Interviewer: The target is phosphoglycerate mutase from Bacillaceae, with this sequence: MELYFFRHAQGQHVLRPPQSLQMLDPSLTEIGEAQADWLQKTFPVSTDDLFIISPLRRTIQTALIWTNDVHCQKIVHPFIGPRMFPLLSAESAYGCDQILKIETIKKEFPQLEMANIEEIHWQTGINTIPQDTFVDLAKQFITWCKSLNKDRIFIVSHDGTITAYRQYLGEAVTRDHFLGDIGWHRVTT

The starting minibinder is: GREEVLEALRERGRTLPGLHAIFREHGDELIELLREVYGDDADESVAALRDLRDAPTVEEARRRVQADPVHPVVKDQVLSLAFGLH

All structures and binding outcomes discussed here are computed, not measured.

The first variant is Gln66Tyr/Phe83His. Binder Gln66, in helix 4, rests against target Arg175, while binder Phe83, in a loop, grazes target Gln35, Trp38 and Ile182. Is the binder predicted to bind better with these mutations?

Designer: Yes, far better, and this becomes the baseline. Tyr66 still lies against target Arg175 and adds a hydrogen bond to its backbone, while His83 brushes only target Gln35. Elsewhere, binder His86 settles against target Trp38, and binder Lys75 nears the like-charged target Arg7. Binder Pro17 leaves target Asp176, binder Asp76 is no longer near target Asp159, and binder Ser80 loses its hydrogen bond to target Gln10. The tyrosine's new bond plausibly helps, but neither mutation can take sole credit.

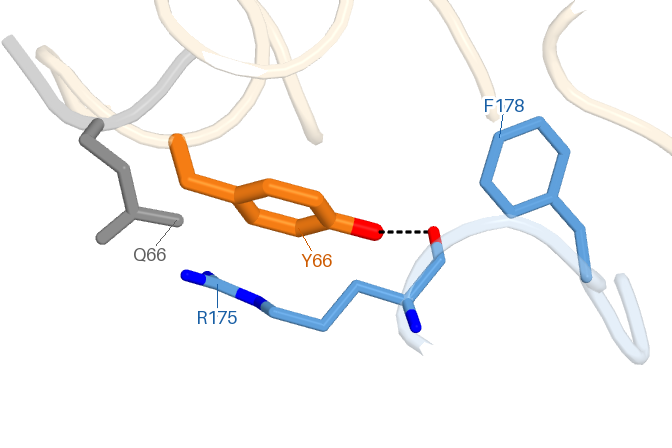
Gln66Tyr beside target Arg175 and Phe178, with the old side chain gray, the new one orange and target residues blue. Here and below, any dashes link polar atoms that lie close in one sampled model; the discussion ignores those that don't recur across predictions.

Interviewer: Binder Glu4, in helix 1, has no lasting contact with the target. If the binder carried Glu4Ala, would predicted binding get stronger?

Designer: No, it would weaken instead. Ala4 makes no lasting contact either, and binder Pro69 loses its packing against target Tyr94. The contacts don't explain how this mutation has that effect.

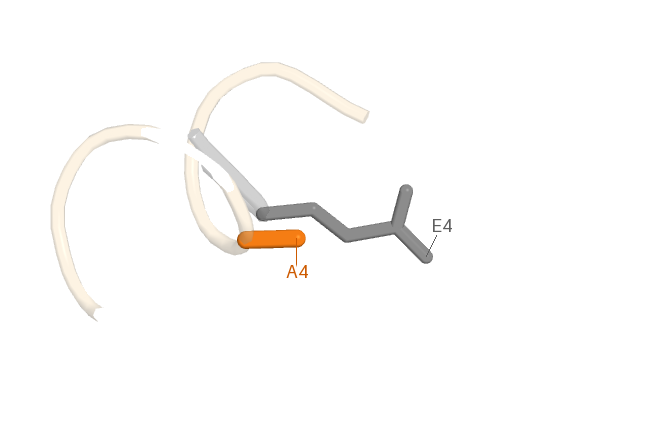
Glu4Ala, with no target residue near enough to draw.

Interviewer: Next is Arg14Trp/His86Met, both in loops. Binder Arg14 shares a backbone hydrogen bond with target Phe178, and binder His86 leans on target Trp38. Would this variant be expected to bind better or worse than the baseline?

Designer: Far worse. It has no reliably predicted position on the target, so there are no new contacts to read. A bulky tryptophan might disturb the backbone pairing, or methionine might suit target Trp38 less well.

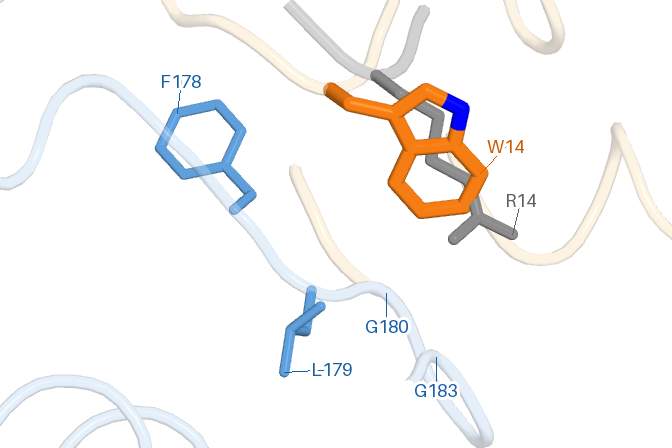
Arg14Trp with target Phe178, Leu179, Gly180 and Gly183.

Interviewer: Binder Val65, in helix 4, doesn't consistently touch the target. Should Val65Ile be considered a gain-of-binding variant?

Designer: Yes, it is predicted to gain binding, and it joins Gln66Tyr/Phe83His in the baseline. Ile65 just reaches target Phe178. Isoleucine keeps valine's branched, nonpolar character and adds a carbon, which may fill a little space beside the ring. The contact is light, so better packing within the binder could also contribute.

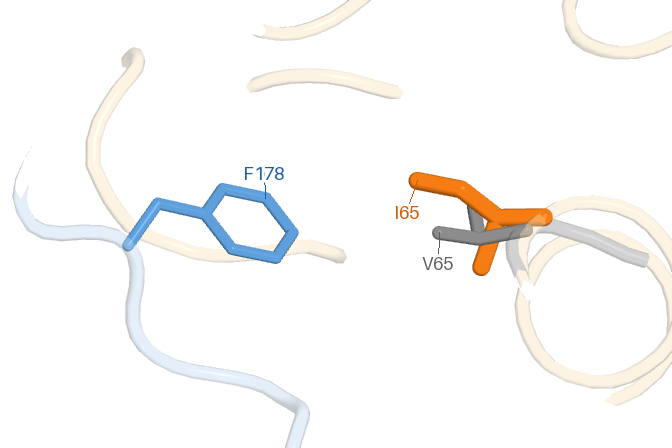
Val65Ile with target Phe178.

Interviewer: Binder Pro17, in helix 2, now has no stable target contact, while binder Tyr66 lies along target Arg175 and bonds to its backbone. Does Pro17Ser/Tyr66His reduce the modelled affinity?

Designer: Yes, it reduces it greatly. Ser17 stays out of contact. His66 still packs against target Arg175 and hydrogen-bonds to it, but no longer to its backbone. The shorter ring may not reach that anchor, or losing the rigid proline may loosen the start of helix 2. This variant can't separate the two.

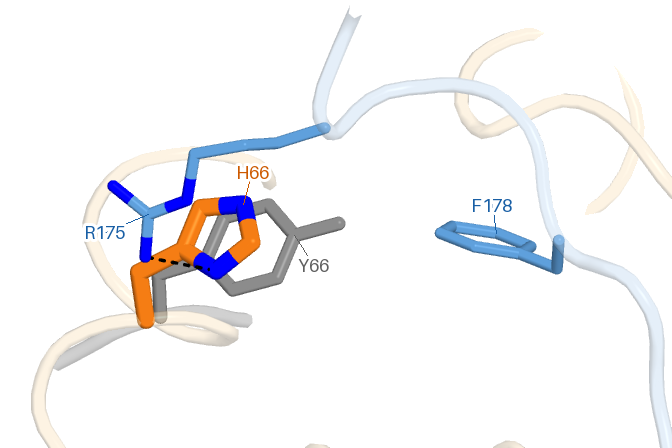
Tyr66His with target Arg175 and Phe178.

Interviewer: Now Leu16Ala/Gly84Asp. Binder Leu16, in helix 2, pairs backbone to backbone with target Asp176 and nestles against both it and target Phe178. Binder Gly84, in a loop, has no regular partner on the target. Is predicted binding stronger or weaker?

Designer: Much weaker, and no dependable bound arrangement emerges. Alanine lacks most of leucine's nonpolar surface, so it probably covers target Phe178 poorly. Aspartate also adds charge and restricts a flexible loop, which may share the blame.

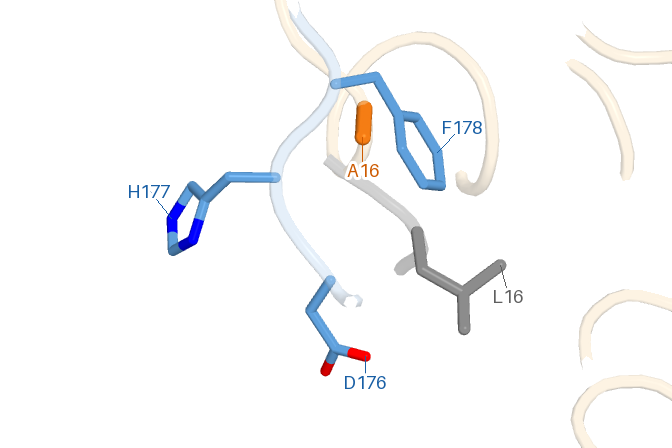
Leu16Ala, laid onto the baseline's pose, with target Asp176, His177 and Phe178.

Interviewer: Binder Ser80, in helix 5, hydrogen-bonds to target Gln35 and Asp181. Does the binder bind better with Ser80Leu?

Designer: No, the prediction is far worse. Leu80 packs against target Ile31 and Gln35, and binder Leu85 also meets that glutamine, but both hydrogen bonds are gone. The added packing apparently can't repay the cost of putting a greasy group beside an amide and a carboxylate that had a polar partner.

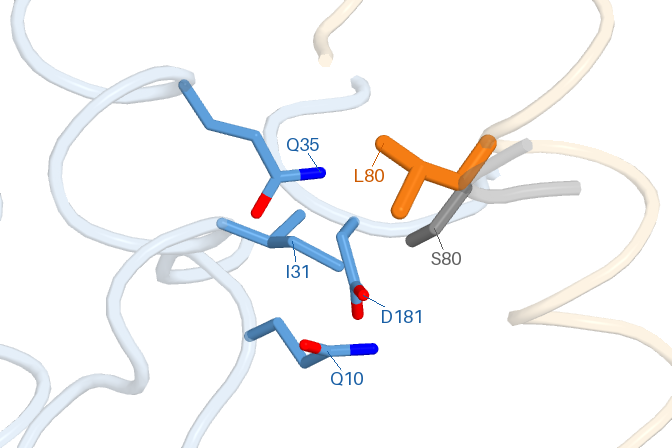
Ser80Leu with target Gln10, Ile31, Gln35 and Asp181.

Interviewer: Back to binder Leu16, which sits against target Asp176 and Phe178. If the binder carried Leu16Arg, would its computed binding strengthen?

Designer: No, it would weaken sharply, and the binder's placement becomes uncertain. Arginine could in principle pair with the aspartate, but the position seems to need compact nonpolar packing against the phenylalanine. A nearby opposite charge doesn't guarantee a useful salt bridge.

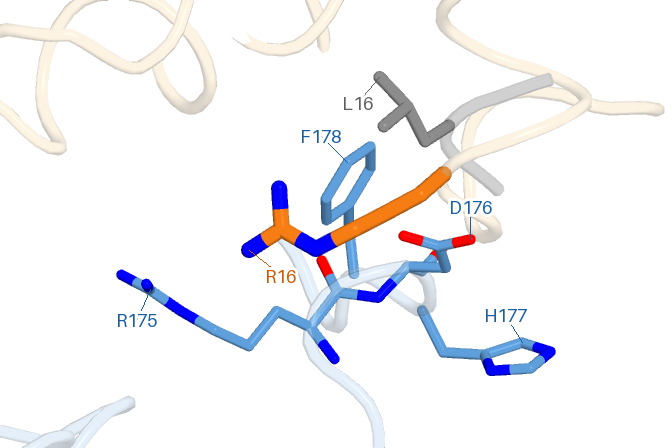
Leu16Arg, laid onto the baseline's pose, with target Arg175, Asp176, His177 and Phe178.

Interviewer: Binder Gly18, in helix 2, makes no persistent target contact. Binder Lys75, in helix 5, lies against target Phe178, close to the positive target Arg7. Would Gly18Asp/Lys75Tyr bind better or worse than the baseline?

Designer: Far worse, by the prediction. Tyr75 keeps the contact with target Phe178 and removes the like-charge pairing, and Asp18 finds no steady partner, so the contacts don't account for the loss. Perhaps a rigid ring fits less well than lysine's flexible chain, or aspartate is unwelcome where glycine sat.

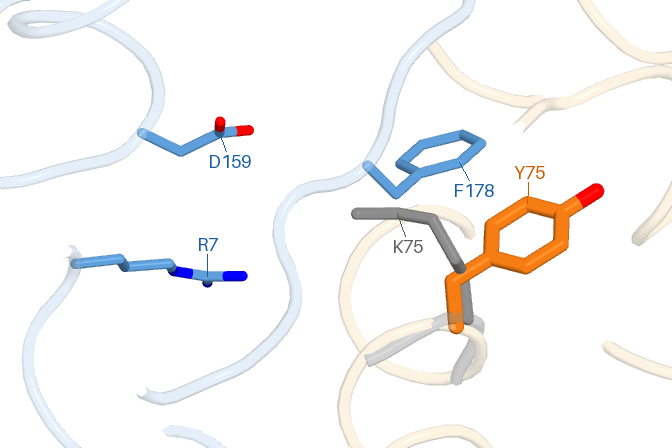
Lys75Tyr with target Arg7, Asp159 and Phe178.

Interviewer: Binder Arg62, in helix 4, forms a salt bridge with target Asp176, and binder Pro69, in helix 5, touches target Pro18 and Tyr94. Does Arg62Asn/Pro69Arg count as a gain-of-binding variant?

Designer: No, it loses a great deal of predicted binding, with no trustworthy model of the complex. Asparagine is neutral and can't keep the salt bridge, while arginine puts a long, charged chain where a small ring met other rings. Either could be responsible.

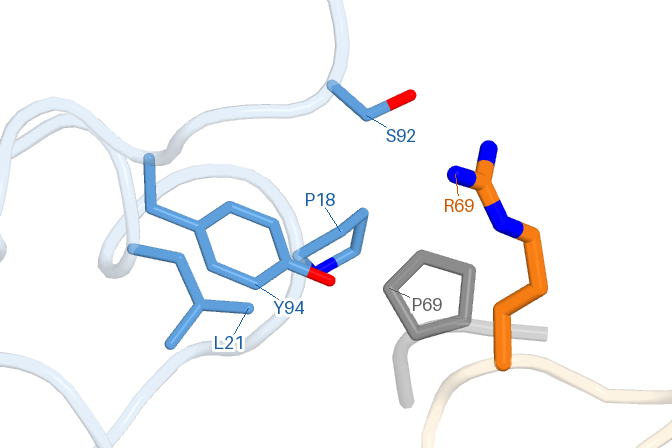
Pro69Arg with target Pro18, Leu21, Ser92 and Tyr94.

Interviewer: Leu16His puts a ring in place of the binder leucine that contacts target Asp176 and Phe178. Does it reduce the expected affinity?

Designer: Yes, severely, and the binder has no well-defined placement. Histidine, arginine and alanine can all form backbone hydrogen bonds, so the likely common loss is leucine's shape and nonpolar surface. Histidine and arginine are the clearer evidence, since each is a lone mutation.

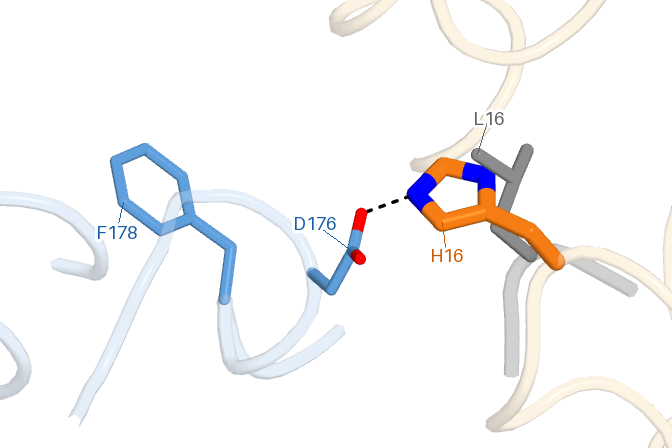
Leu16His with target Asp176 and Phe178.

Interviewer: Consider Arg14Val/Gln77Arg. Binder Arg14 hydrogen-bonds to the backbones of target Phe178 and Leu179, and binder Gln77, in helix 5, to the backbone of target Val14. Which word fits the predicted binding, stronger or weaker?

Designer: Weaker, by a wide margin, and the complex is too uncertain to inspect. Valine's side chain can't hydrogen-bond, and arginine may be too long to replace glutamine against the target's backbone. Their separate effects are unknown.

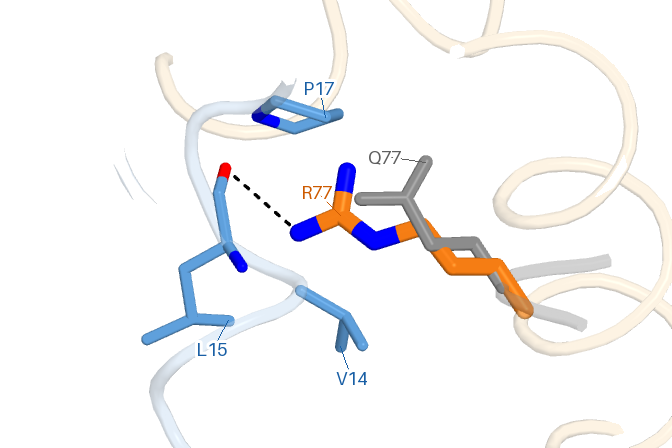
Gln77Arg with target Val14, Leu15 and Pro17.

Interviewer: Binder Val73, in helix 5, sits in a nonpolar patch formed by target Val14, Pro17 and Leu21. Is modelled binding better with Val73Ala?

Designer: No, far worse. Ala73 still touches target Val14 and Pro17 but falls short of Leu21. Binder Arg14 gains packing against target Leu179, and binder Ser80 regains its bond to target Gln10, without making up the difference. Valine's branches are probably needed to fill the patch.

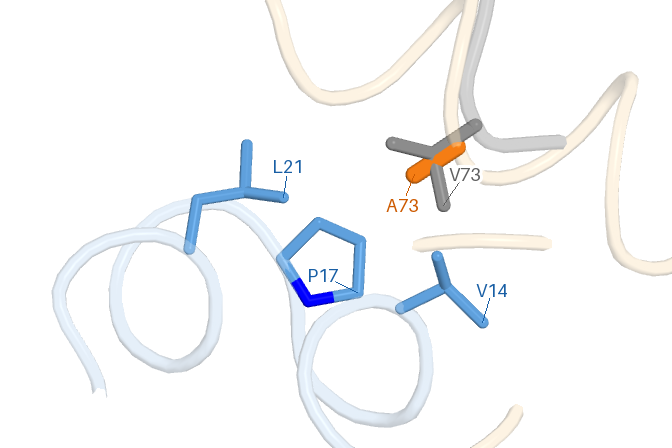
Val73Ala with target Val14, Pro17 and Leu21.

Interviewer: Binder His83 only skims target Gln35. If the binder carried His83Ser, would binding get stronger?

Designer: No, it is predicted to stay about the same, so the baseline keeps histidine. Ser83 skims the same glutamine. Histidine itself seems to contribute little, although removing the original phenylalanine may still have helped.

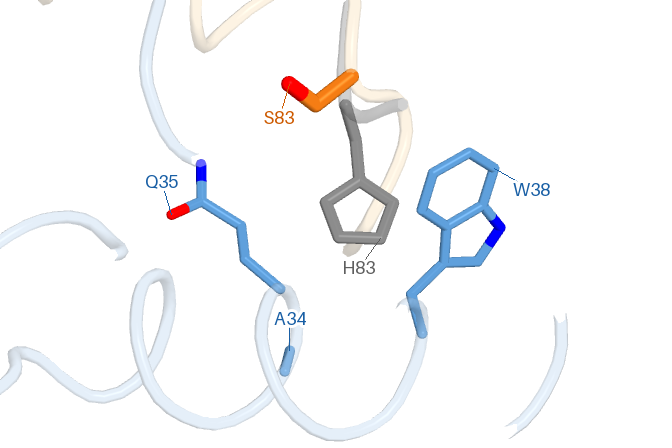
His83Ser with target Ala34, Gln35 and Trp38.

Interviewer: What about Arg14Tyr alone, at the binder position bonded to the backbones of target Phe178 and Leu179? Is it expected to bind better or worse than the baseline?

Designer: Worse. Tyr14 preserves the backbone pairing with target Phe178, but exchanges the hydrogen bond to target Leu179 for packing. That suggests arginine's polar contact is worth more than a nonpolar one here, which also fits the paired variants carrying tryptophan or valine.

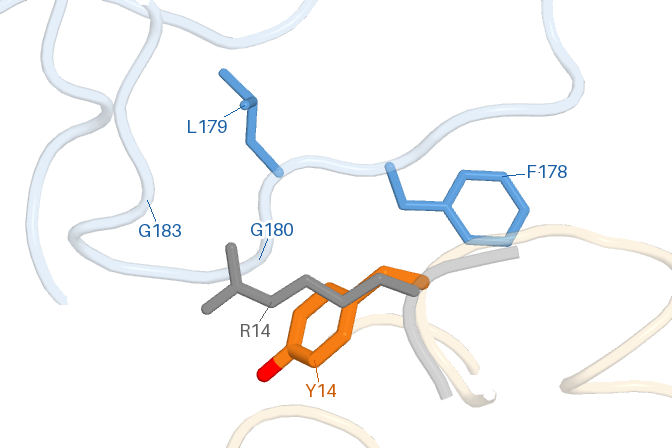
Arg14Tyr with target Phe178, Leu179, Gly180 and Gly183.

Interviewer: Binder Tyr38, in helix 2, hydrogen-bonds to target Gln10 and rests on target Leu15 and Ile31. Binder Tyr66 packs against target Arg175 and bonds to its backbone. Should Tyr38Phe/Tyr66Met be considered a gain-of-binding variant?

Designer: No, it shows a large predicted loss, with no convincing bound position. Both replacements can still pack, but both lack tyrosine's hydroxyl. Lost hydrogen bonds are a reasonable explanation, though neither site can be singled out.

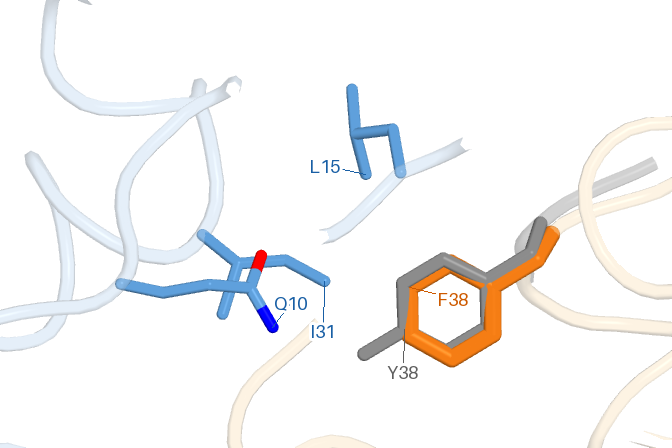
Tyr38Phe with target Gln10, Leu15 and Ile31.

Interviewer: Which design comes out best overall?

Designer: The one carrying Val65Ile/Gln66Tyr/Phe83His. It is predicted to bind far better than the starting design, with a confidently modelled interface. Its sequence is: GREEVLEALRERGRTLPGLHAIFREHGDELIELLREVYGDDADESVAALRDLRDAPTVEEARRRIYADPVHPVVKDQVLSLAHGLH

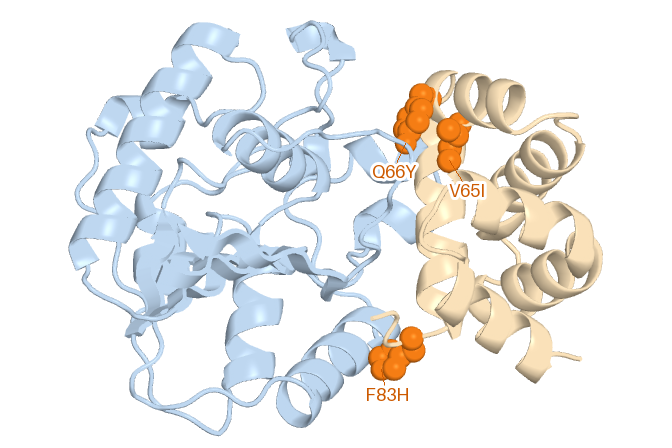
The whole final complex, with the target pale blue, the binder pale orange and the side chains that differ from the start as orange spheres.

Interviewer: What does this target want from a binder?

Designer: The predictions favor nonpolar cover in two places. Target Phe178 is surrounded by binder Leu16, Leu19, Leu79 and the chain of Lys75, with Ile65 a useful addition at the edge. The patch of target Val14, Pro17, Pro18 and Leu21 takes compact side chains from binder Pro69, Val70 and Val73.

Around these, they favor well-placed polar groups, most clearly binder Arg14 against the target's backbone and the small Ser80 beside target Gln35 and Asp181. The hydrogen bonds of binder Tyr38, Tyr66 and Gln77 and the salt bridge of binder Arg62 also look worth keeping, though that evidence comes from paired mutations. Binder position 83 accepts histidine or serine.

On the binder, the predictions argue against charged or polar replacements for Leu16, shrinking Val73, and trading the hydrogen bonds of Arg14 or Ser80 for bulk. Nor is a residue free to change just because it lacks target contacts, as binder Glu4 shows.